# Side-chain swaps in a nanobody against a Runella response regulator receiver

The target is a response regulator receiver from Runella: MTNELLLIDDDKFFIMMAKKMVAKCALHPSPLTFENGRLALDHLKEVYNTENVFILLLDINMPIMDGWGLLEGLKAFASPENTFVVMVTSSTDEADIKKAHQSPFVVDYLTKPLMSHTLNRLRDIPALHPFFLPKN

The starting binder is a 120-residue nanobody: QVQLQESGGGLVQAGGSLRLSCAASGSIFSIFYMGWYRQAPGKEREFVAGIFSGGLTYYADSVKGRFTISRDNDTVYLQMNSLKPEDTAVYYCAADLTGSGGLGILESYWGQGTQVTVSS

Predicted structure:
């Protein structure tokens, strides 16, 4: 029983900082990174199964396939019981927050920048808590 | 408002068994996940066992083979066998509900806890 943490954002500086924050918060030892929704979706289609857990930190605005496109693509094969999406985006637009609420995969919505206290709050979601490393 | 009530805690000798129950009540729309967590004095809360609405279960490595989680409607149970002094903690029930309308973004609820004490 393994879990994957996916960082999905086209901003390479943000990805570099997010990897450091994930390590600082001891969330996962080796997050995967993807610069758009197409690459992330293709990876998931290849490796998806119901015995593993997939946690996605997903930006909305990306080239080729945006965060909404990825969420739509997940419906074809994924279950919300082993695939969890946390939106991590600059958007505070009420329409985006409302649209995220309509996805069965989205369990939380975080605005950038990622802060350690905000990222650690994910541990307080009971369903997600067991899939993170113990704090140091 | 949703309320979670734990019961079944107590004092037991090492090697013994206890069965915890947690009943969810209130404005319950859809229970996505229910789980058990524990906190010993001076330690952080840790995951014990969890069950999703579709029946998928997970266990912490420290309790595998000794503890069994099960669910009947809005009540979750934890059968704890072969108890060890290291299992001594306050045990909390937790639930993640989909919001009204049964859609994503979870609403999380925690019980007040029940004490389990395992003497050597």
């Amino acid at each position: 029983m393994t879990n994957e943490l996916l960082l999905i954002d086209d901003d390479k500086f943000f990805i570099m900082m997010a990897k450091k924050m994930v390590a600082k918060c001891a969330l996962h030892p080796s997050p995967l990174t993807f610069e758009n929704g197409r690459l992330a979706l293709d990876h998931l289609k290849e490796v998806y199964n119901t015995e593993n857990v997939f946690i996605l930190l997903l930006d909305i605005n990306m080239p080729i396939m945006d965060g909404w496109g990825l969420l739509e693509g997940l419906k074809a094969f994924a279950s919300p019981e082993n695939t969890f999406v946390v939106m991590v985006t600059s958007s505070t637009d009420e329409a985006d927050i409302k649209k995220a609420h309509q996805s069965p995969f989205v369990v939380d919505y975080l605005t950038k920048p990622l802060m350690s206290h905000t990222l650690n709050r994910l541990r307080d979601i009971p369903a997600l808590h067991p899939f993170f490393l113990p704090k140091n | 408002q949703v309320q979670l009530q734990e019961s079944g805690g107590g004092l037991v000798q090492a090697g013994g068994s206890l069965r915890l129950s947690c009943a969810a009540s209130g404005s319950i729309f859809s229970i996505f996940y229910m789980g058990w967590y524990r906190q010993a004095p001076g330690k952080e809360r840790e995951f014990v066992a969890g069950i999703f609405s579709g029946g998928l279960t997970y266990y912490a490595d420290s309790v595998k083979g000794r503890f069994t989680i099960s669910r009947d409607n809005d009540t979750v149970y934890l059968q704890m066998n072969s108890l060890k002094p290291e299992d001594t903690a306050v045990y909390y029930c937790a639930a993640d509900l989909t919001g009204s309308g049964g859609l994503g973004i979870l609403e999380s609820y925690w019980g007040q806890g029940t004490q389990v004490t395992v003497s050597s």

Numbering runs sequentially along each chain, without an antibody scheme. All structures and binding outcomes here are computational estimates, and none has been measured.

The site includes the target's helical stretch around P126 and A127, a loop carrying P80 and E81, and the segment from H101 to V107. The nanobody meets it with all three CDRs and part of its framework. Each round makes swaps in the parent sequence, meaning the most favorable binder so far.

## Round 1: T98R

Computationally, the binder carrying T98R compares favorably with the starting sequence. This CDR3 threonine has no lasting contact, whereas arginine hydrogen-bonds to the backbone of target P104 and V106. Its length and hydrogen-bond donors probably suit the carbonyls of that loop. T98R enters the parent sequence.

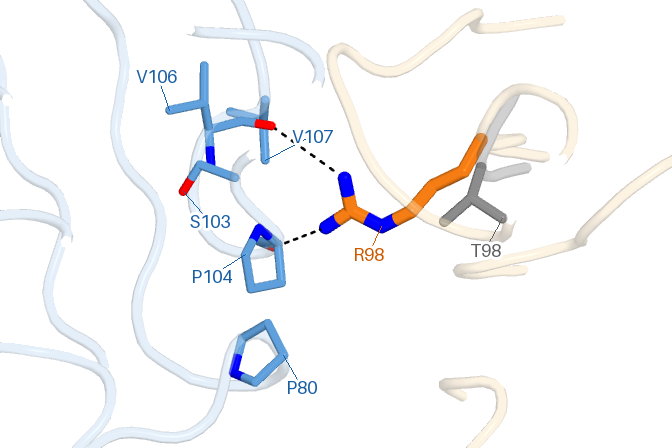
T98R near target P104 and V106, with the old side chain gray, the new one orange and target residues blue. The close-ups each come from a single predicted structure, whose polar contacts are dashed; the text counts only contacts that most of the models share.

## Round 2: F32V

The F32V variant, modelled with the target, appears to be a weaker binder than the parent sequence. In CDR1, phenylalanine rests against target P80, E81 and F84, and valine seems too short to reach them. Binder R98 gains contact with target P104, but binder L106 and W110 lose hydrogen bonds to the target backbone. F32 stays.

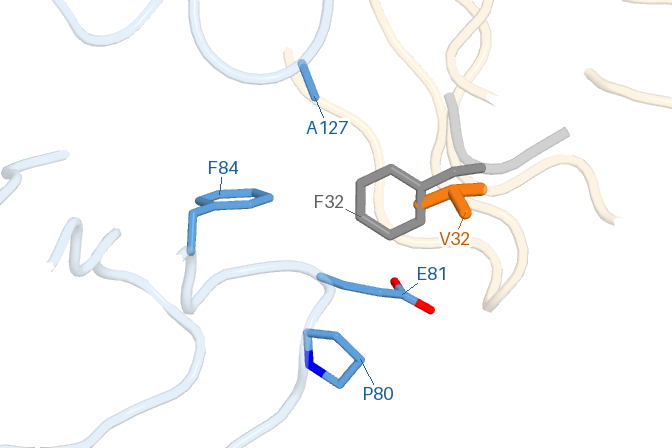
F32V beside target P80, E81 and F84.

## Round 3: S108R

The S108R variant is predicted to associate far less readily than the parent sequence. The small CDR3 serine sits against target P126, and with arginine the complex cannot be modelled reliably. Crowding is a plausible cause, although no trustworthy contacts are available to confirm it. Serine is kept.

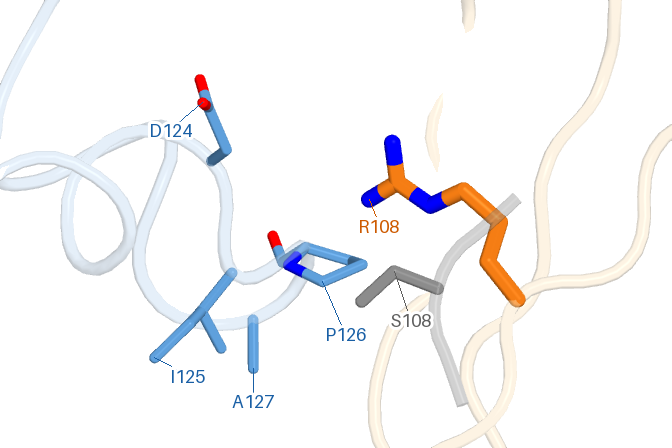
S108R near target D124, I125, P126 and A127.

## Round 4: F29S+R98E

Computationally, F29S+R98E binds much more poorly than the parent sequence. CDR1 position 29 stays clear of the target with either residue. Glutamate at binder position 98 cannot donate arginine's hydrogen bonds, and the backbone pairing of binder L106 with target V107 also disappears. R98E is the likelier cause, but the pair does not isolate it. Both swaps are dropped.

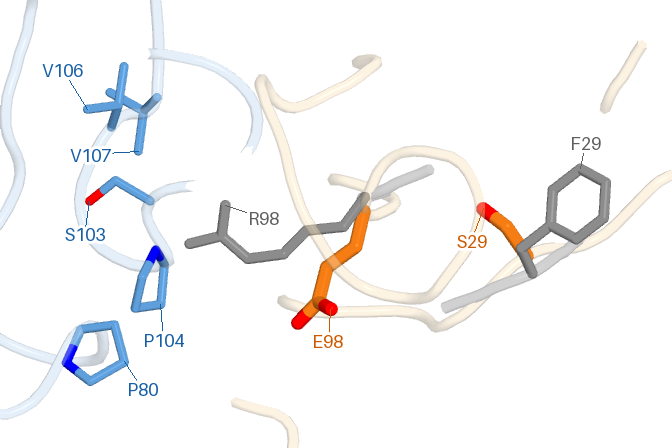
R98E and F29S, with target P104, V106 and V107.

## Round 5: Y33N

Modelled with the target, Y33N looks a far weaker binder than the parent sequence. The CDR1 tyrosine covers target P126 and A127, while the asparagine variant finds no dependable placement. A broad ring may suit this nonpolar patch better than a short amide does. Y33 remains.

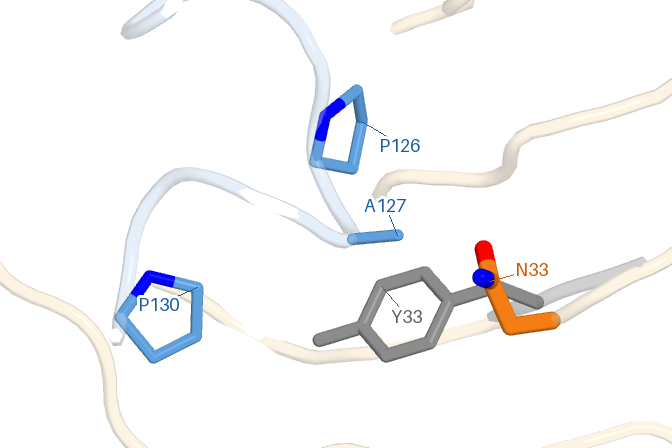
Y33N laid onto the earlier design's pose, near target P126, A127 and P130.

## Round 6: L56R+E107T

The L56R+E107T variant is expected to associate more readily than the parent sequence. In CDR2, leucine only grazes target E81, whereas arginine lies along E81 and N82 and hydrogen-bonds to the backbone of target T50. CDR3 position 107 makes no persistent contact before or after.

Binder Y58 also gains a hydrogen bond to the target E81 backbone, while binder W110 loses its bond to D124. The contacts point toward L56R, though removing a negative charge through E107T could contribute. Both are carried forward.

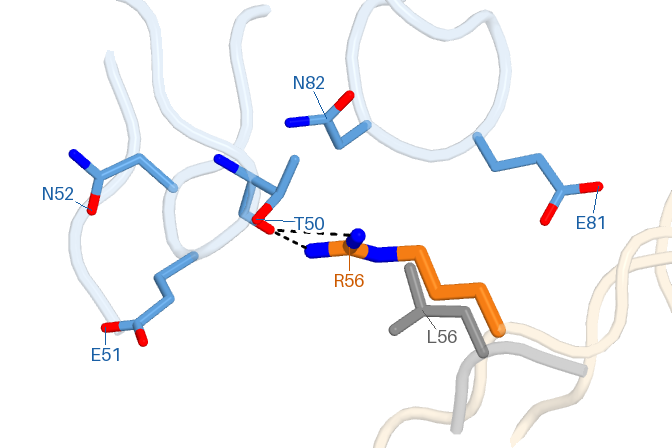
L56R among target T50, E51, E81 and N82.

## Round 7: Y58F+R98L

In the calculations, Y58F+R98L binds less well than the parent sequence. CDR2 Y58 touches target M1, V53 and F131 and hydrogen-bonds to the E81 backbone. Phenylalanine, lacking the hydroxyl, keeps only F131. Leucine at binder position 98 gives up the bonds to target P104 and V106, and binder L103 leaves P104. Either swap could be responsible, and neither is kept.

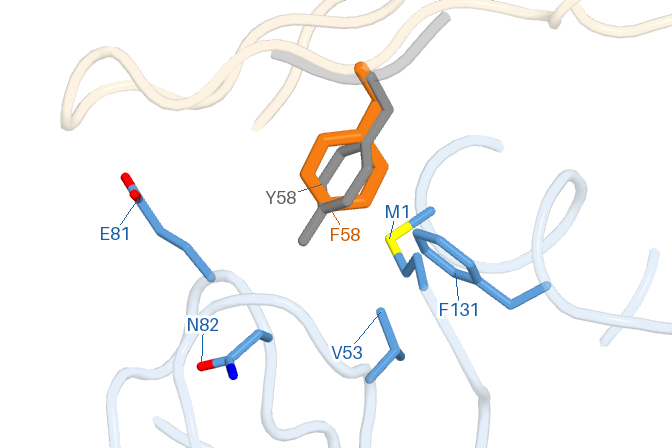
Y58F with target M1, V53, E81 and F131.

## Round 8: S100R

The modelled S100R variant seems no different as a binder from the parent sequence. Neither residue at this CDR3 position engages the target, so arginine's reach and charge apparently have nothing to act on. The parent is unchanged.

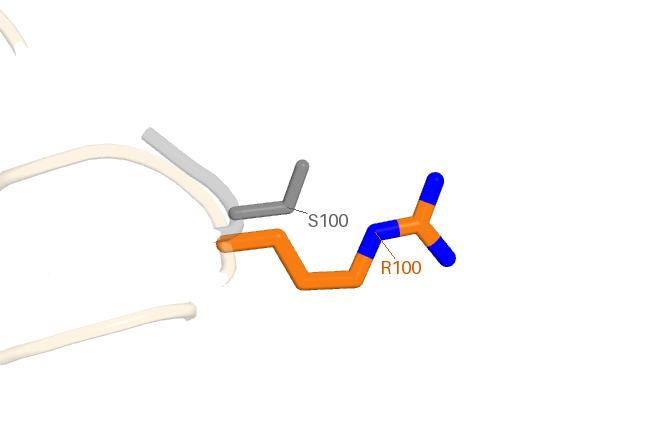
S100R, with no target residue close enough to draw.

## Round 9: Y33R+D96P

Y33R+D96P is predicted to associate much less readily than the parent sequence. Binder Y33 and CDR3 D96 both lie against target P126, and D96 hydrogen-bonds to the A127 backbone. The variant yields no credible complex. Losing the ring or constraining CDR3 with proline could each be disruptive, and both swaps are discarded.

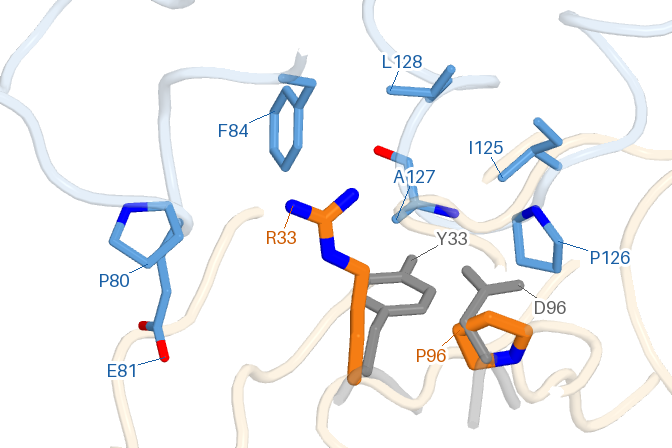
Y33R and D96P laid onto the earlier design's pose, near target F84, P126 and A127.

## Round 10: F29S+G102S

Computationally, F29S+G102S binds more favorably than the parent sequence. Binder position 29 still sits apart from the target. In CDR3, G102 has no regular partner, but S102 hydrogen-bonds through its backbone to target H101.

Binder F32 gains target V107 and A127, and binder I105 gains A100. Meanwhile, binder L103 leaves target Q102 and P104, and binder G104 loses its backbone bond to H101. The loops seem to resettle, with neither swap separately creditable. Both join the parent sequence, and this tolerance of F29S strengthens the case against R98E in round 4.

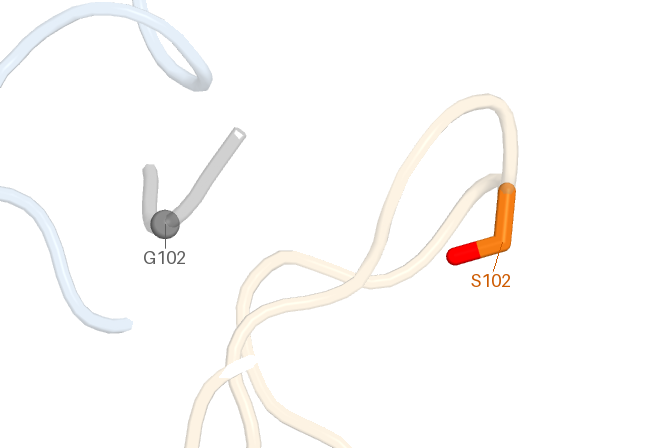
G102S, with the old binder laid onto the new pose and no target residue close enough to draw.

## Round 11: F52M

Modelled in the complex, F52M appears about as strong a binder as the parent sequence. This CDR2 phenylalanine touches target E81, F84 and A127, and methionine retains E81 and F84. New hydrogen bonds, from the binder G55 backbone to target E81 and from binder R98 to the target S103 backbone, may offset the loss. A flexible hydrophobic chain seems adequate, but F52 stays.

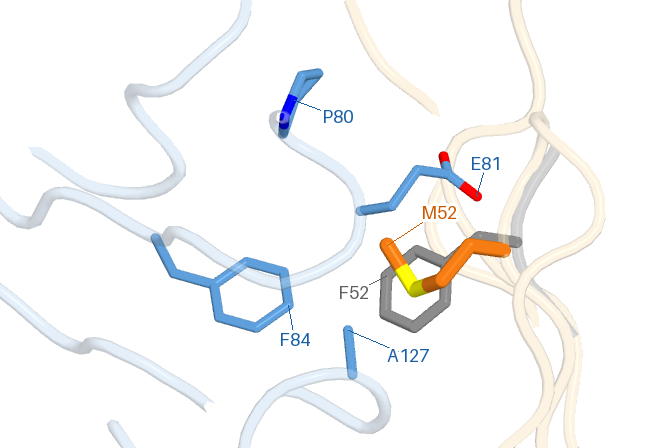
F52M beside target E81, F84 and A127.

## Round 12: R56Y+R98I

The R56Y+R98I variant is expected to associate far less readily than the parent sequence. It removes both the CDR2 arginine that bonds to target T50 and the CDR3 arginine that bonds to P104 and V106, and no reliable binding arrangement emerges. Losing long donors on both sides of the site may be too costly, though their shares are unknown. The arginines stay.

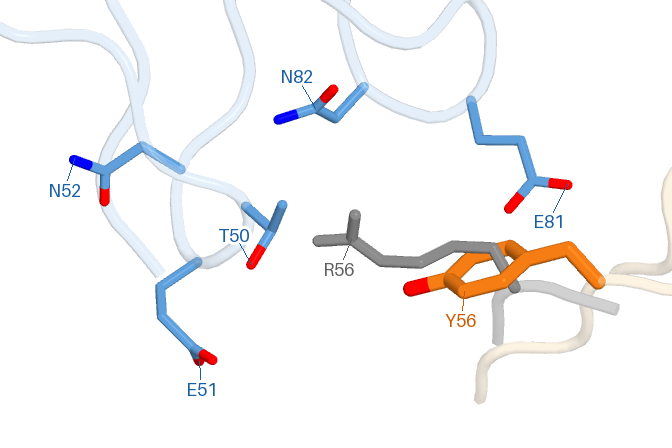
R56Y near target T50, E51, E81 and N82.

## Round 13: R56K+I105A

By computation, R56K+I105A binds comparably to the parent sequence. Lysine preserves arginine's contacts with target T50 and E81 and adds a salt bridge to E51. CDR3 I105 touches target A100, H101 and V106 through Y109. Alanine retains V106 and V107 and bonds through its backbone to H101. Both swaps may be harmless, or a gain may cancel a loss. Neither is adopted.

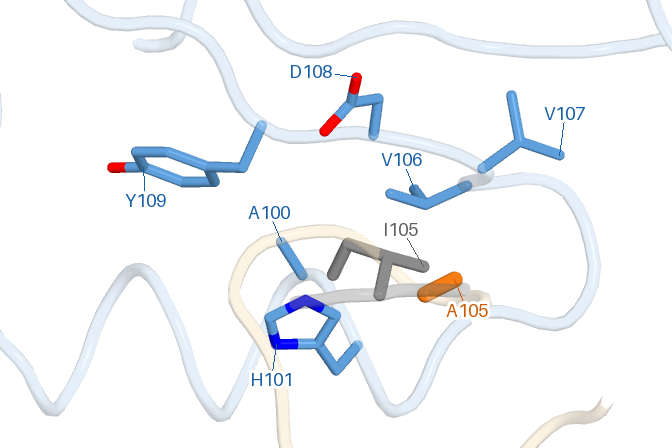
I105A facing target H101, V106 and V107.

## Round 14: I105F

The I105F variant, in its modelled complex, seems a weaker binder than the parent sequence. Phenylalanine keeps isoleucine's partners and reaches target I97, while binder G104 and L106 regain backbone bonds. However, binder F32 loses target V107 and A127, and binder R56 loses its backbone bond to E81. The larger ring may shift the whole nanobody, so extra local contact need not help. I105 is retained.

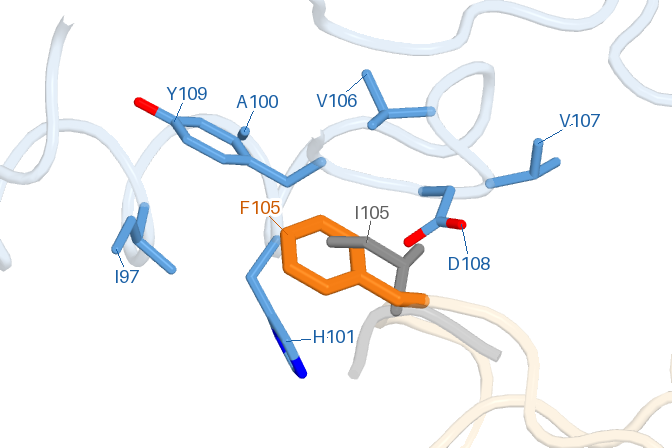
I105F among target I97, A100, H101, V107 and Y109.

## Round 15: Y33E+Y58W

Y33E+Y58W is predicted to associate much less readily than the parent sequence, and the complex cannot be placed with confidence. Glutamate would bring charge to the target's nonpolar P126 and A127. Tryptophan would add bulk near target V53 and F131 while removing the hydroxyl suited to bonding with E81. Either could contribute, so both tyrosines remain.

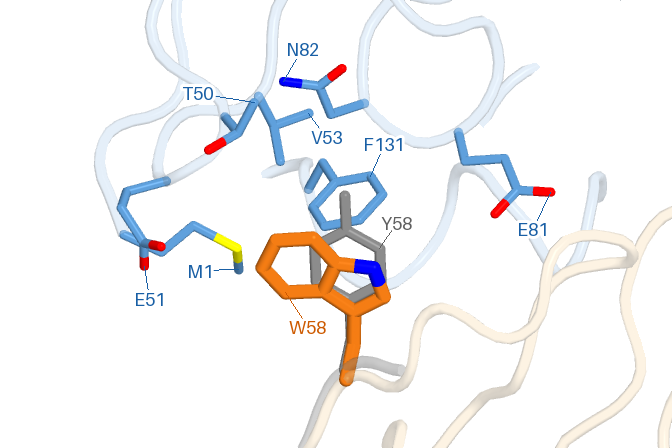
Y58W laid onto the earlier design's pose, near target M1, V53, E81 and F131.

## Round 16: S102D+G104A

Computationally, S102D+G104A binds about as well as the parent sequence. In CDR3, aspartate keeps serine's backbone bond to target H101, and alanine forms another where glycine only brushes that residue. Main-chain bonding may explain the tolerance for different side chains. The parent is unchanged.

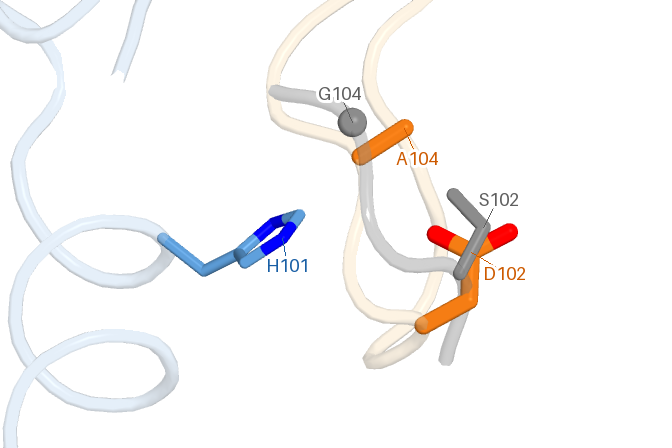
S102D and G104A beside target H101.

## Round 17: L106M

The modelled L106M variant looks equivalent as a binder to the parent sequence. Both hydrophobic side chains at this CDR3 position lean on target V107. Binder L103 gains target E94, while binder I105 loses A100, V106 and V107, without an evident net cost. Leucine stays.

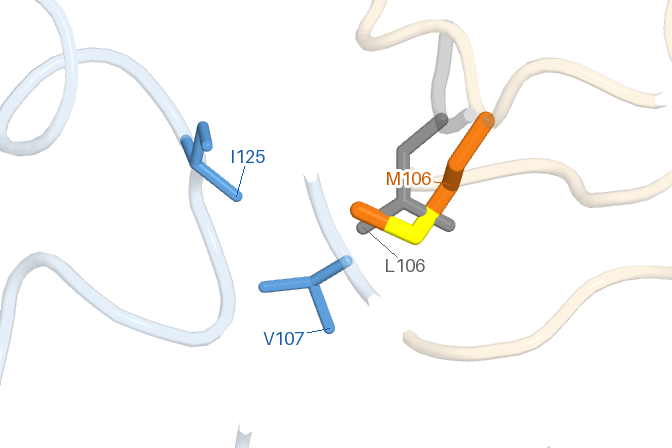
L106M near target V107 and I125.

## Round 18: Y33L+G54Q

The Y33L+G54Q variant is expected to associate far less readily than the parent sequence. Yet leucine still touches target P126 and A127, and the CDR2 glutamine keeps glycine's backbone bond to target E81 while also resting against it. Binder S53 and R56 even gain contacts with E81 and N82, respectively.

These contacts do not explain the drop. Leucine may cover the patch less well than tyrosine, or position 54 may need glycine's flexibility. Neither swap is kept.

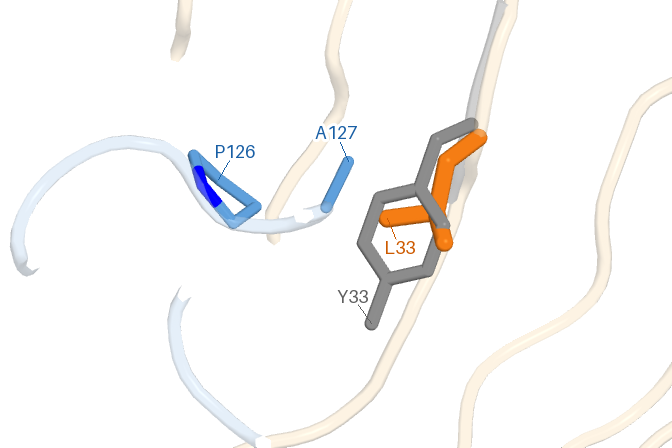
Y33L over target P126 and A127.

## The resulting design

The best design overall carries F29S+L56R+T98R+G102S+E107T. It is predicted to bind far better than the starting nanobody, with a confidently modelled interface.

Its sequence is: QVQLQESGGGLVQAGGSLRLSCAASGSISSIFYMGWYRQAPGKEREFVAGIFSGGRTYYADSVKGRFTISRDNDTVYLQMNSLKPEDTAVYYCAADLRGSGSLGILTSYWGQGTQVTVSS

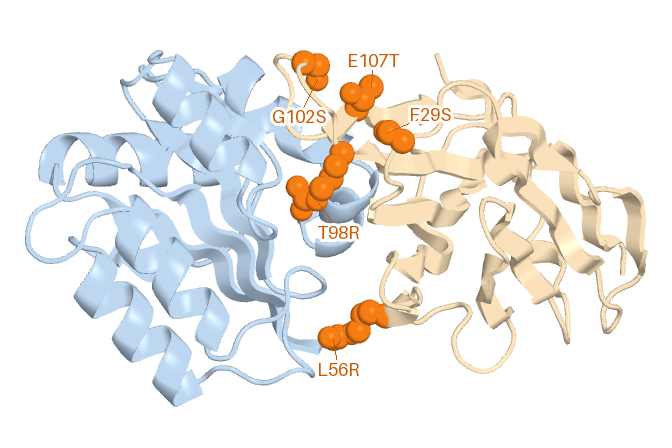
The whole final complex, with the target pale blue, the binder pale orange and side chains that differ from the start as orange spheres.

## What this target wants from a binder

The predictions favor close coverage of target P126 by binder Y33, Y37, A94, D96, S108 and W110, with Y37 and D96 also bonding to the target backbone. Keep tyrosine at 33, since every variant replacing it fares far worse, although only Y33N is tested alone. Avoid arginine at 108, where space seems limited.

Around target F84, the models favor phenylalanine at binder position 32 over valine, and accept phenylalanine or methionine at 52. Binder Y58 offers both a ring for target V53 and F131 and a hydroxyl for the E81 backbone. Retaining G54 is the cautious choice.

Along the target's loops, the predictions favor long, positively charged hydrogen-bond donors: arginine at binder position 98 for P104 and V106, and arginine or perhaps lysine at 56 for T50. Variants with acidic or hydrophobic residues at 98 all fare worse, though each carries another swap. Arginine at 100, which has no partner, brings no predicted benefit.

Near target H101 and V107, the models favor backbone hydrogen bonding and aliphatic side chains, with isoleucine at binder position 105 and leucine or methionine at 106. Avoid phenylalanine at 105, whose added reach comes with lost contacts elsewhere.